User: The target is the peptidase M43 pregnancy-associated plasma-A domain-containing protein from Hypocreales.

Target sequence: MHMLRSLLVAGLPLVAAASSVPQLLQTRASEEHCAIQGAPKGLVRTIVELGNKDSLVKTLGNHDSNIKVTVHMHVAQANKTTYATDKVLKQQFNVLKDALNIQADQFQPYQDAKYGIDFELGSIHREINKTIALFSDWRLDDEDFGIIGTDAAHEDYLKRTKIGTRDTLNVYYYDTIERTAAFCNIANPDRPKSMDWLDGCQLNINTLPGGTAANRGYGISLIHEVGHWFGLLHVFQGGCEGEGDYIDDTPASLVTSADGKCHEGKDTCPDLPGLDPIHNYMDYTTDPCRNTFTKDQKKRMHDIFWAVRSGN

Starting minibinder: MEENKKKLDEFIEEIKKQLADDVAKDYIEVVEEFKKKGLTLDDLKEYLKEAKDALLYEILNTFKKKIK

Computed backbone of the complex, before any changes:
Amino acid sequence: MHMLRSLLVAGLPLVAAASSVPQLLQTRASEEHCAIQGAPKGLVRTIVELGNKDSLVKTLGNHDSNIKVTVHMHVAQANKTTYATDKVLKQQFNVLKDALNIQADQFQPYQDAKYGIDFELGSIHREINKTIALFSDWRLDDEDFGIIGTDAAHEDYLKRTKIGTRDTLNVYYYDTIERTAAFCNIANPDRPKSMDWLDGCQLNINTLPGGTAANRGYGISLIHEVGHWFGLLHVFQGGCEGEGDYIDDTPASLVTSADGKCHEGKDTCPDLPGLDPIHNYMDYTTDPCRNTFTKDQKKRMHDIFWAVRSGN
Amino acid sequence: MEENKKKLDEFIEEIKKQLADDVAKDYIEVVEEFKKKGLTLDDLKEYLKEAKDALLYEILNTFKKKIK
């Protein structure tokens, strides 16, 4: 296939051979909650150093103070009319704030009622731009700095709109994002300042409260992505083997196909302690199924914030 | 050629270790097609970047680090 095969019928021999396989993954890409899948080297190093009692990183990460993060919301919209109105965005902000600061625990008697993390809504911004609102020009990156837009227009959009420093959360909403509901590039101490524009969360508007994403229209996608922003991995990282998500109180688990149900008692790693953490925000279960972080995830989020984001 | 097929077979075993059978099955089919066509793990990596399959891409990257 030529490099323009999607527009023209032609190709190079090797590219044509590889392109004859893409059909097998097309149907699966529409099912992904999140495009974030692993820990960058710098994050892993920081996690290990935080576990070392003599480390300088441990000293910097050992804060007792509550965290407060200013949030700036950005909407790229194809038209003057959008589901992402100020009212809906403020509702989403409150869902995030409540999840991290005020525990809704009437059905979970041992939930930590407060994670010591609060948010302040700093601003809402809008840009009418059809090309940017239909975000399809991104690809995975093998340098551990995060998901990269391959279109100069999206890169320019992020560079000129990002507000604040590494301790400031920028949240972007789009009319569509190809093949994923959301991503928020994981905290990475090795990301150069020239690439700080990659920091923040990118979400489909169909994940907003009342949105049209099946089982993902309750506003929980942002909570999941903010977990990545604070340095959390997926609870299923590594399957039943290895260091997993580097957190002791999140049982190991395998990714299973979604069927829209919350399967109480599921245990995909029966030879290891604990059931699958199906209610954890960092799992791929449905929005209604997810309602908690763990005590050790709380500690990790605080440690990473103070070590990596505060004082940038 | 034979080393490439062995590496792809080893990657299939890694997929089985990290993903439940119902998810792993579709991914194994993709890797088998790459093996059948004589394509490499590096070819698969470039394909996954464009296909935007984050889950298999992370498993592949971790696997490649283990065999270096």

Advisor: Every structure and binding outcome here comes from computation, not from experimental measurement.

User: The binder's loop residue K52 hydrogen-bonds to the target's W138 backbone, forms a salt bridge with E178 and rests against R179. Would you expect K52->W to loosen the binder's hold?

Advisor: Yes, the predicted hold is far looser, and no reliable pose emerges. Tryptophan is bulky and uncharged, so it probably cannot replace lysine's polar interactions. The starting design remains the incumbent.

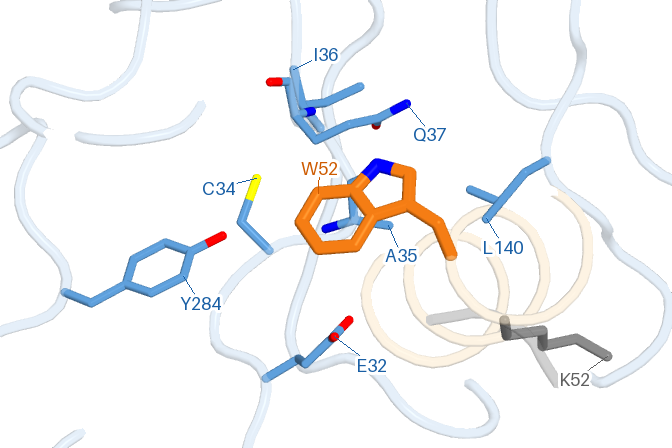
K52->W laid onto the earlier pose near target E32, A35, Q37 and L140, with the old side chain gray, the new one orange and target residues blue. Each close-up shows one of several predicted models, with close polar atoms joined by dashes; the description keeps to bonds found in a majority of the models.

User: Say we put K52->R at that same spot beside the target's W138 and E178. Gain, loss or no real change?

Advisor: A large predicted loss, again without a trustworthy pose. Arginine keeps the charge, so charge alone seems insufficient. Its broader tip may fit poorly beside the target's R179. Lysine stays.

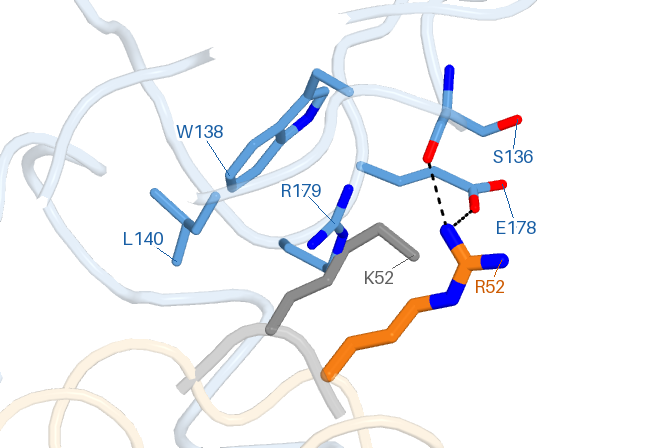
K52->R with target S136, W138, L140, E178 and R179.

User: Binder Q18 lies against the target's G238, while A51 only grazes L25 and R179. What is your verdict on Q18->R + A51->T?

Advisor: Favourable: predicted binding goes up, and this design becomes the incumbent. R18 still lies against G238, while T51 packs on L25 and hydrogen-bonds through its backbone to R179. Elsewhere, binder Y47 reaches the target's L14, and E58 hydrogen-bonds to Q237. Threonine may fill space that alanine leaves empty, but this design alone cannot divide the credit.

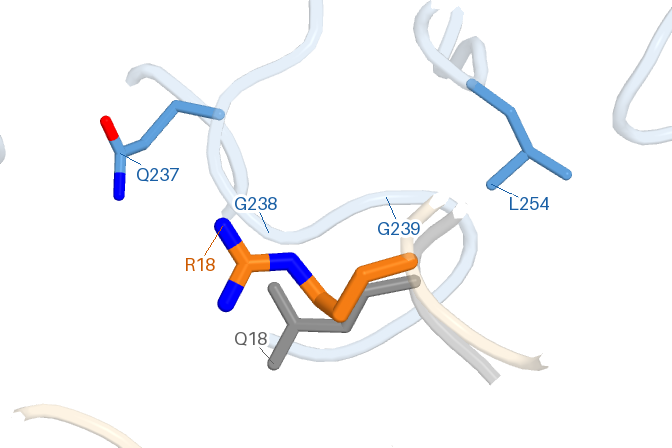
Q18->R with target Q237, G238, G239 and L254.

User: The incumbent's R18 touches the target's G238. Would reverting it with R18->Q, keeping T51, loosen the hold?

Advisor: Yes, the modelled hold loosens, so arginine contributes and is kept. Glutamine also touches G238, and although binder Y47 loses the target's L14, the local contacts do not explain the difference. Positive charge might suit a loop that carries the acidic E241.

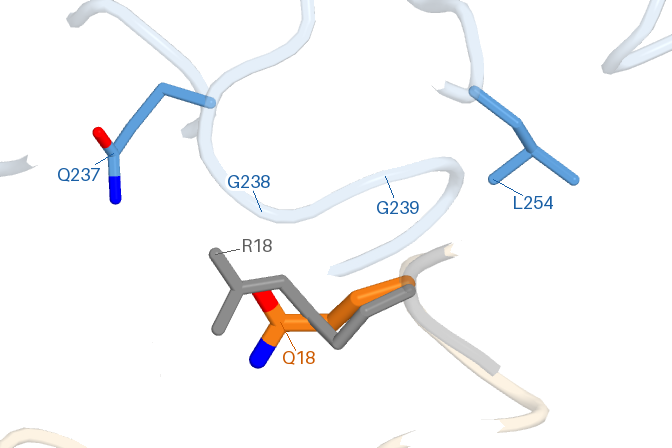
R18->Q with target Q237, G238, G239 and L254.

User: Binder K17 makes a salt bridge with the target's E241, and T51 contacts L25 and R179. Say we make K17->H + T51->V. Gain, loss or no change?

Advisor: A large predicted loss, with no dependable pose, so the incumbent stands. Histidine is shorter than lysine and mostly neutral, while valine keeps threonine's shape without its hydroxyl. Either swap could be responsible.

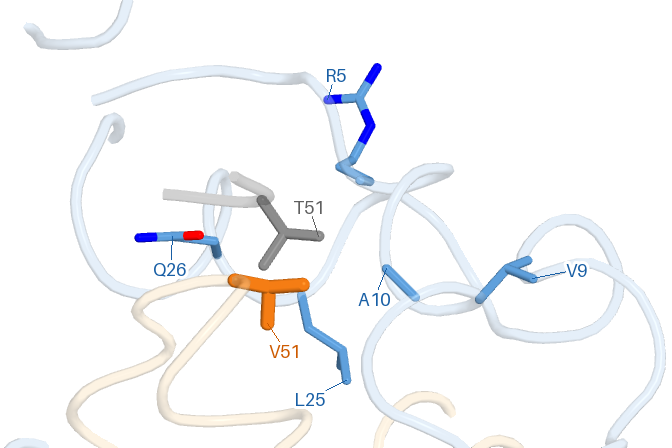
T51->V with target R5, V9, A10, L25 and Q26.

User: Binder A20 shares a backbone hydrogen bond with the target's V255 and touches T256. A54 sits against the target's A35. How do you judge A20->P + A54->H?

Advisor: Strongly unfavourable: predicted binding drops, no convincing pose forms, and the pair is discarded. Proline has no backbone NH and restricts the loop, which could disrupt the pairing with V255. Histidine may also crowd A35, and the effects cannot be separated.

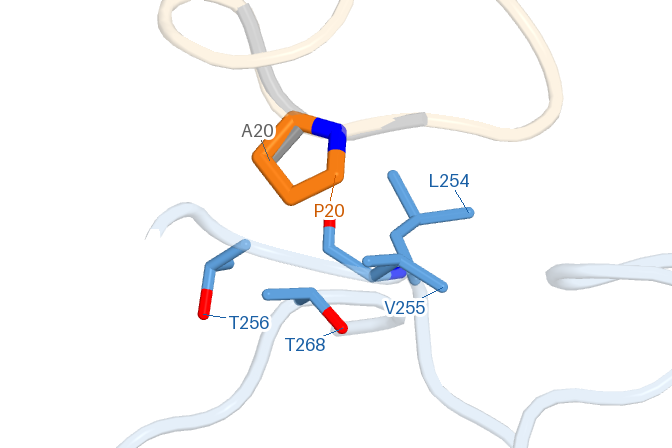
A20->P laid onto the earlier pose, with target L254, V255, T256 and T268.

User: Binder E33 skims the target's L24. K52 now bonds to the backbones of the target's S136 and W138 and pairs with E178. Should E33->D + K52->R loosen the hold?

Advisor: Yes, it is predicted to loosen greatly, and the incumbent stays. The pose shifts, leaving D33 just brushing the target's S20. R52 keeps the backbone bonds but trades E178 for D137 and sits near the like-charged R179. Binder D22 also stops packing on the target's S257. Charge repulsion would fit arginine's earlier result, though D33 may share the blame.

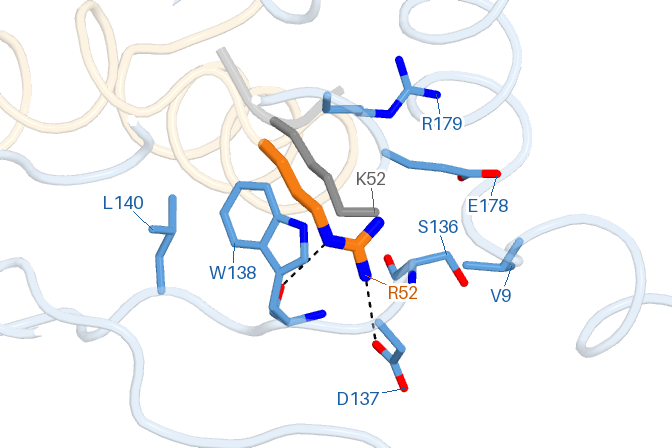
K52->R with target S136, D137, W138, E178 and R179.

User: Binder N61, in the fourth helix, hardly reaches the target's D142. With N61->V, is there a gain, a loss or no real change?

Advisor: A predicted gain, making this the new incumbent. V61 packs on the target's F145, as binder E58 now does too. Binder Y57 and K45 hydrogen-bond to the backbones of the target's D141 and D142, respectively, though K45 gives up its salt bridge and K52 its bond to W138. A small nonpolar side chain probably suits the phenyl ring better than a polar amide does.

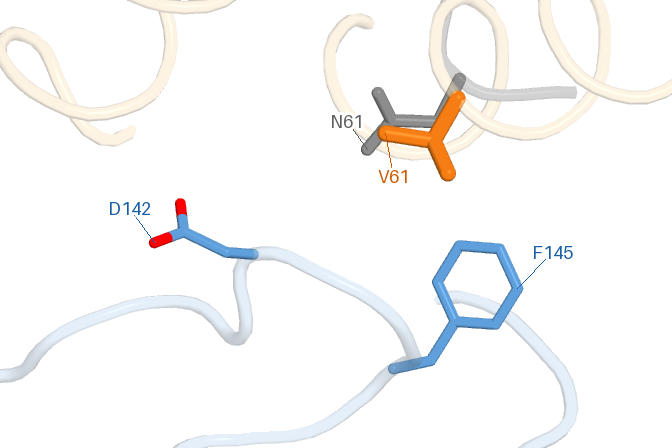
N61->V with target D142 and F145.

User: Binder A54 still sits against the target's A35. What verdict would you give A54->L?

Advisor: Unfavourable: computed binding goes down, so alanine stays. Leucine touches more of the target, reaching E32, A35, W138 and L140. However, binder L19, L55 and E58 lose their packing on V255, Q37 and G38, respectively. The extra bulk seems to displace other contacts, which also fits the earlier design containing histidine here.

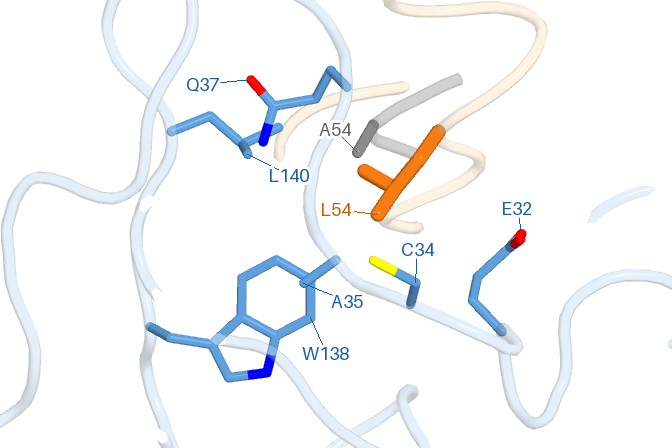
A54->L with target E32, A35, Q37, W138 and L140.

User: In the incumbent, binder E33 leans on the target's V21. Would you expect E33->M to weaken the hold?

Advisor: Yes, the predicted hold weakens, and E33 is retained. Methionine leans on V21 just as glutamate does, and binder K52 even gains contact with the target's E178. The contacts offer no clear explanation.

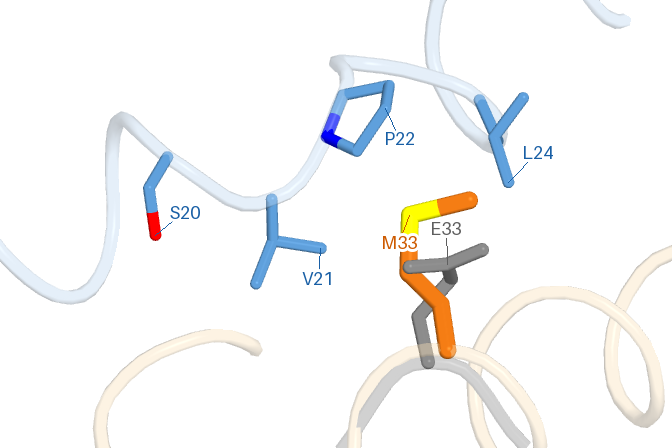
E33->M with target S20, V21, P22 and L24.

User: Binder V23 nestles against the target's V255, T256 and S257, and L55 against Q37. Suppose we make V23->Q + L55->T. Gain, loss or neither?

Advisor: A large predicted loss, leaving the incumbent in place. Q23 only skims that loop, while binder A20 loses T256 and D22 loses its bond to the S257 backbone. T55 hydrogen-bonds to the target's E32 instead of packing on Q37. New salt bridges from binder K17 and K66 to E241 do not compensate. Lost nonpolar packing is a plausible cause, though neither swap is isolated.

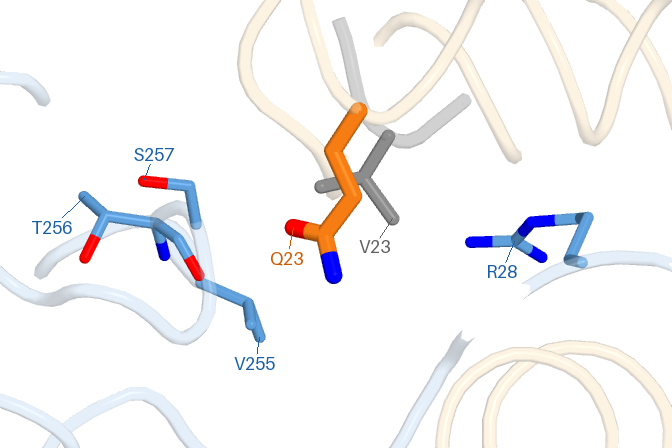
V23->Q with target R28, V255, T256 and S257.

User: Binder Y27 rests on the target's L25 and R28. Y47 covers V21, P22 and L25 and hydrogen-bonds to the V21 backbone. What is the verdict on Y27->F + Y47->F?

Advisor: Strongly unfavourable: modelled binding falls, and both tyrosines stay. F47 keeps its packing but lacks the hydroxyl for the hydrogen bond, while F27 retains R28 and loses L25. At least one hydroxyl appears to matter, perhaps by holding its ring in position.

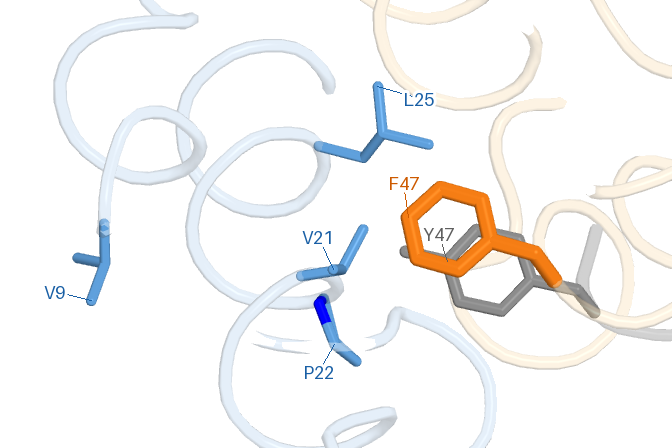
Y47->F with target V9, V21, P22 and L25.

User: Binder R18 still lies against the target's G238. Would R18->T loosen the hold?

Advisor: Yes, it loosens in the prediction, so R18 remains. Threonine only brushes the target's G238, G239, L254 and V255. Shorter reach could contribute, but glutamine does touch G238 and also falls behind, so arginine's charge or full length is the likelier advantage.

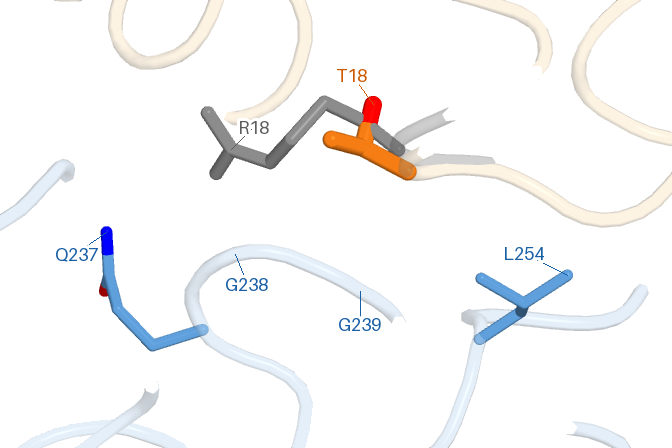
R18->T with target Q237, G238, G239 and L254.

User: Binder Y27 contacts the target's L25 and R28, while K66 scarcely meets E241. Say we engineer Y27->M + K66->P. Gain, loss or no change?

Advisor: A large predicted loss with no credible pose, so the incumbent holds. Methionine removes the flat ring against R28, and proline may disrupt the end of the fourth helix. Either could account for it.

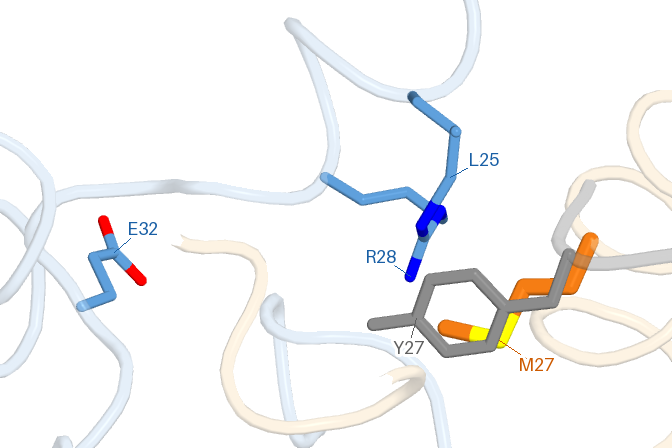
Y27->M with target L25, R28 and E32.

User: Which design comes out best overall?

Advisor: The one carrying Q18->R + A51->T + N61->V. It is predicted to bind far better than the start, with a confidently modelled interface.

Its sequence: MEENKKKLDEFIEEIKKRLADDVAKDYIEVVEEFKKKGLTLDDLKEYLKETKDALLYEILVTFKKKIK

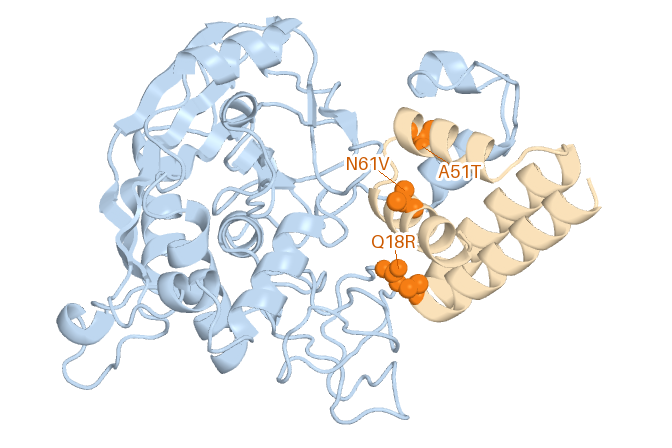
The final complex, with the target pale blue, the binder pale orange and the side chains changed from the start as orange spheres.

User: What does this target want from a binder?

Advisor: The predictions favor nonpolar packing at several patches, supported by hydrogen bonds to the target's backbone. Binder Y27, V30, F34 and Y47 cover the target's helix from V21 to R28, with Y47 bonding to V21. Binder L19, A20, D22 and V23 hold the target's V255 to S257 loop, while K45, K49 and Y57 engage the acidic stretch at D141 and D142.

Single swaps give the clearest guidance. On the binder, the predictions favor arginine at 18 near the target's G238, lysine at 52 by W138 and R179, a small residue at 54 against A35, and a compact hydrophobe at 61 on F145. They also prefer glutamate to methionine at 33. Threonine at 51 is carried along, with its own contribution unresolved.

They disfavor tryptophan or arginine at 52 and added bulk at 54, even when that bulk touches more of the target. Paired swaps also suggest caution over proline at 20 or 66, polar residues at 23 and 55, and replacing the tyrosines at 27 and 47.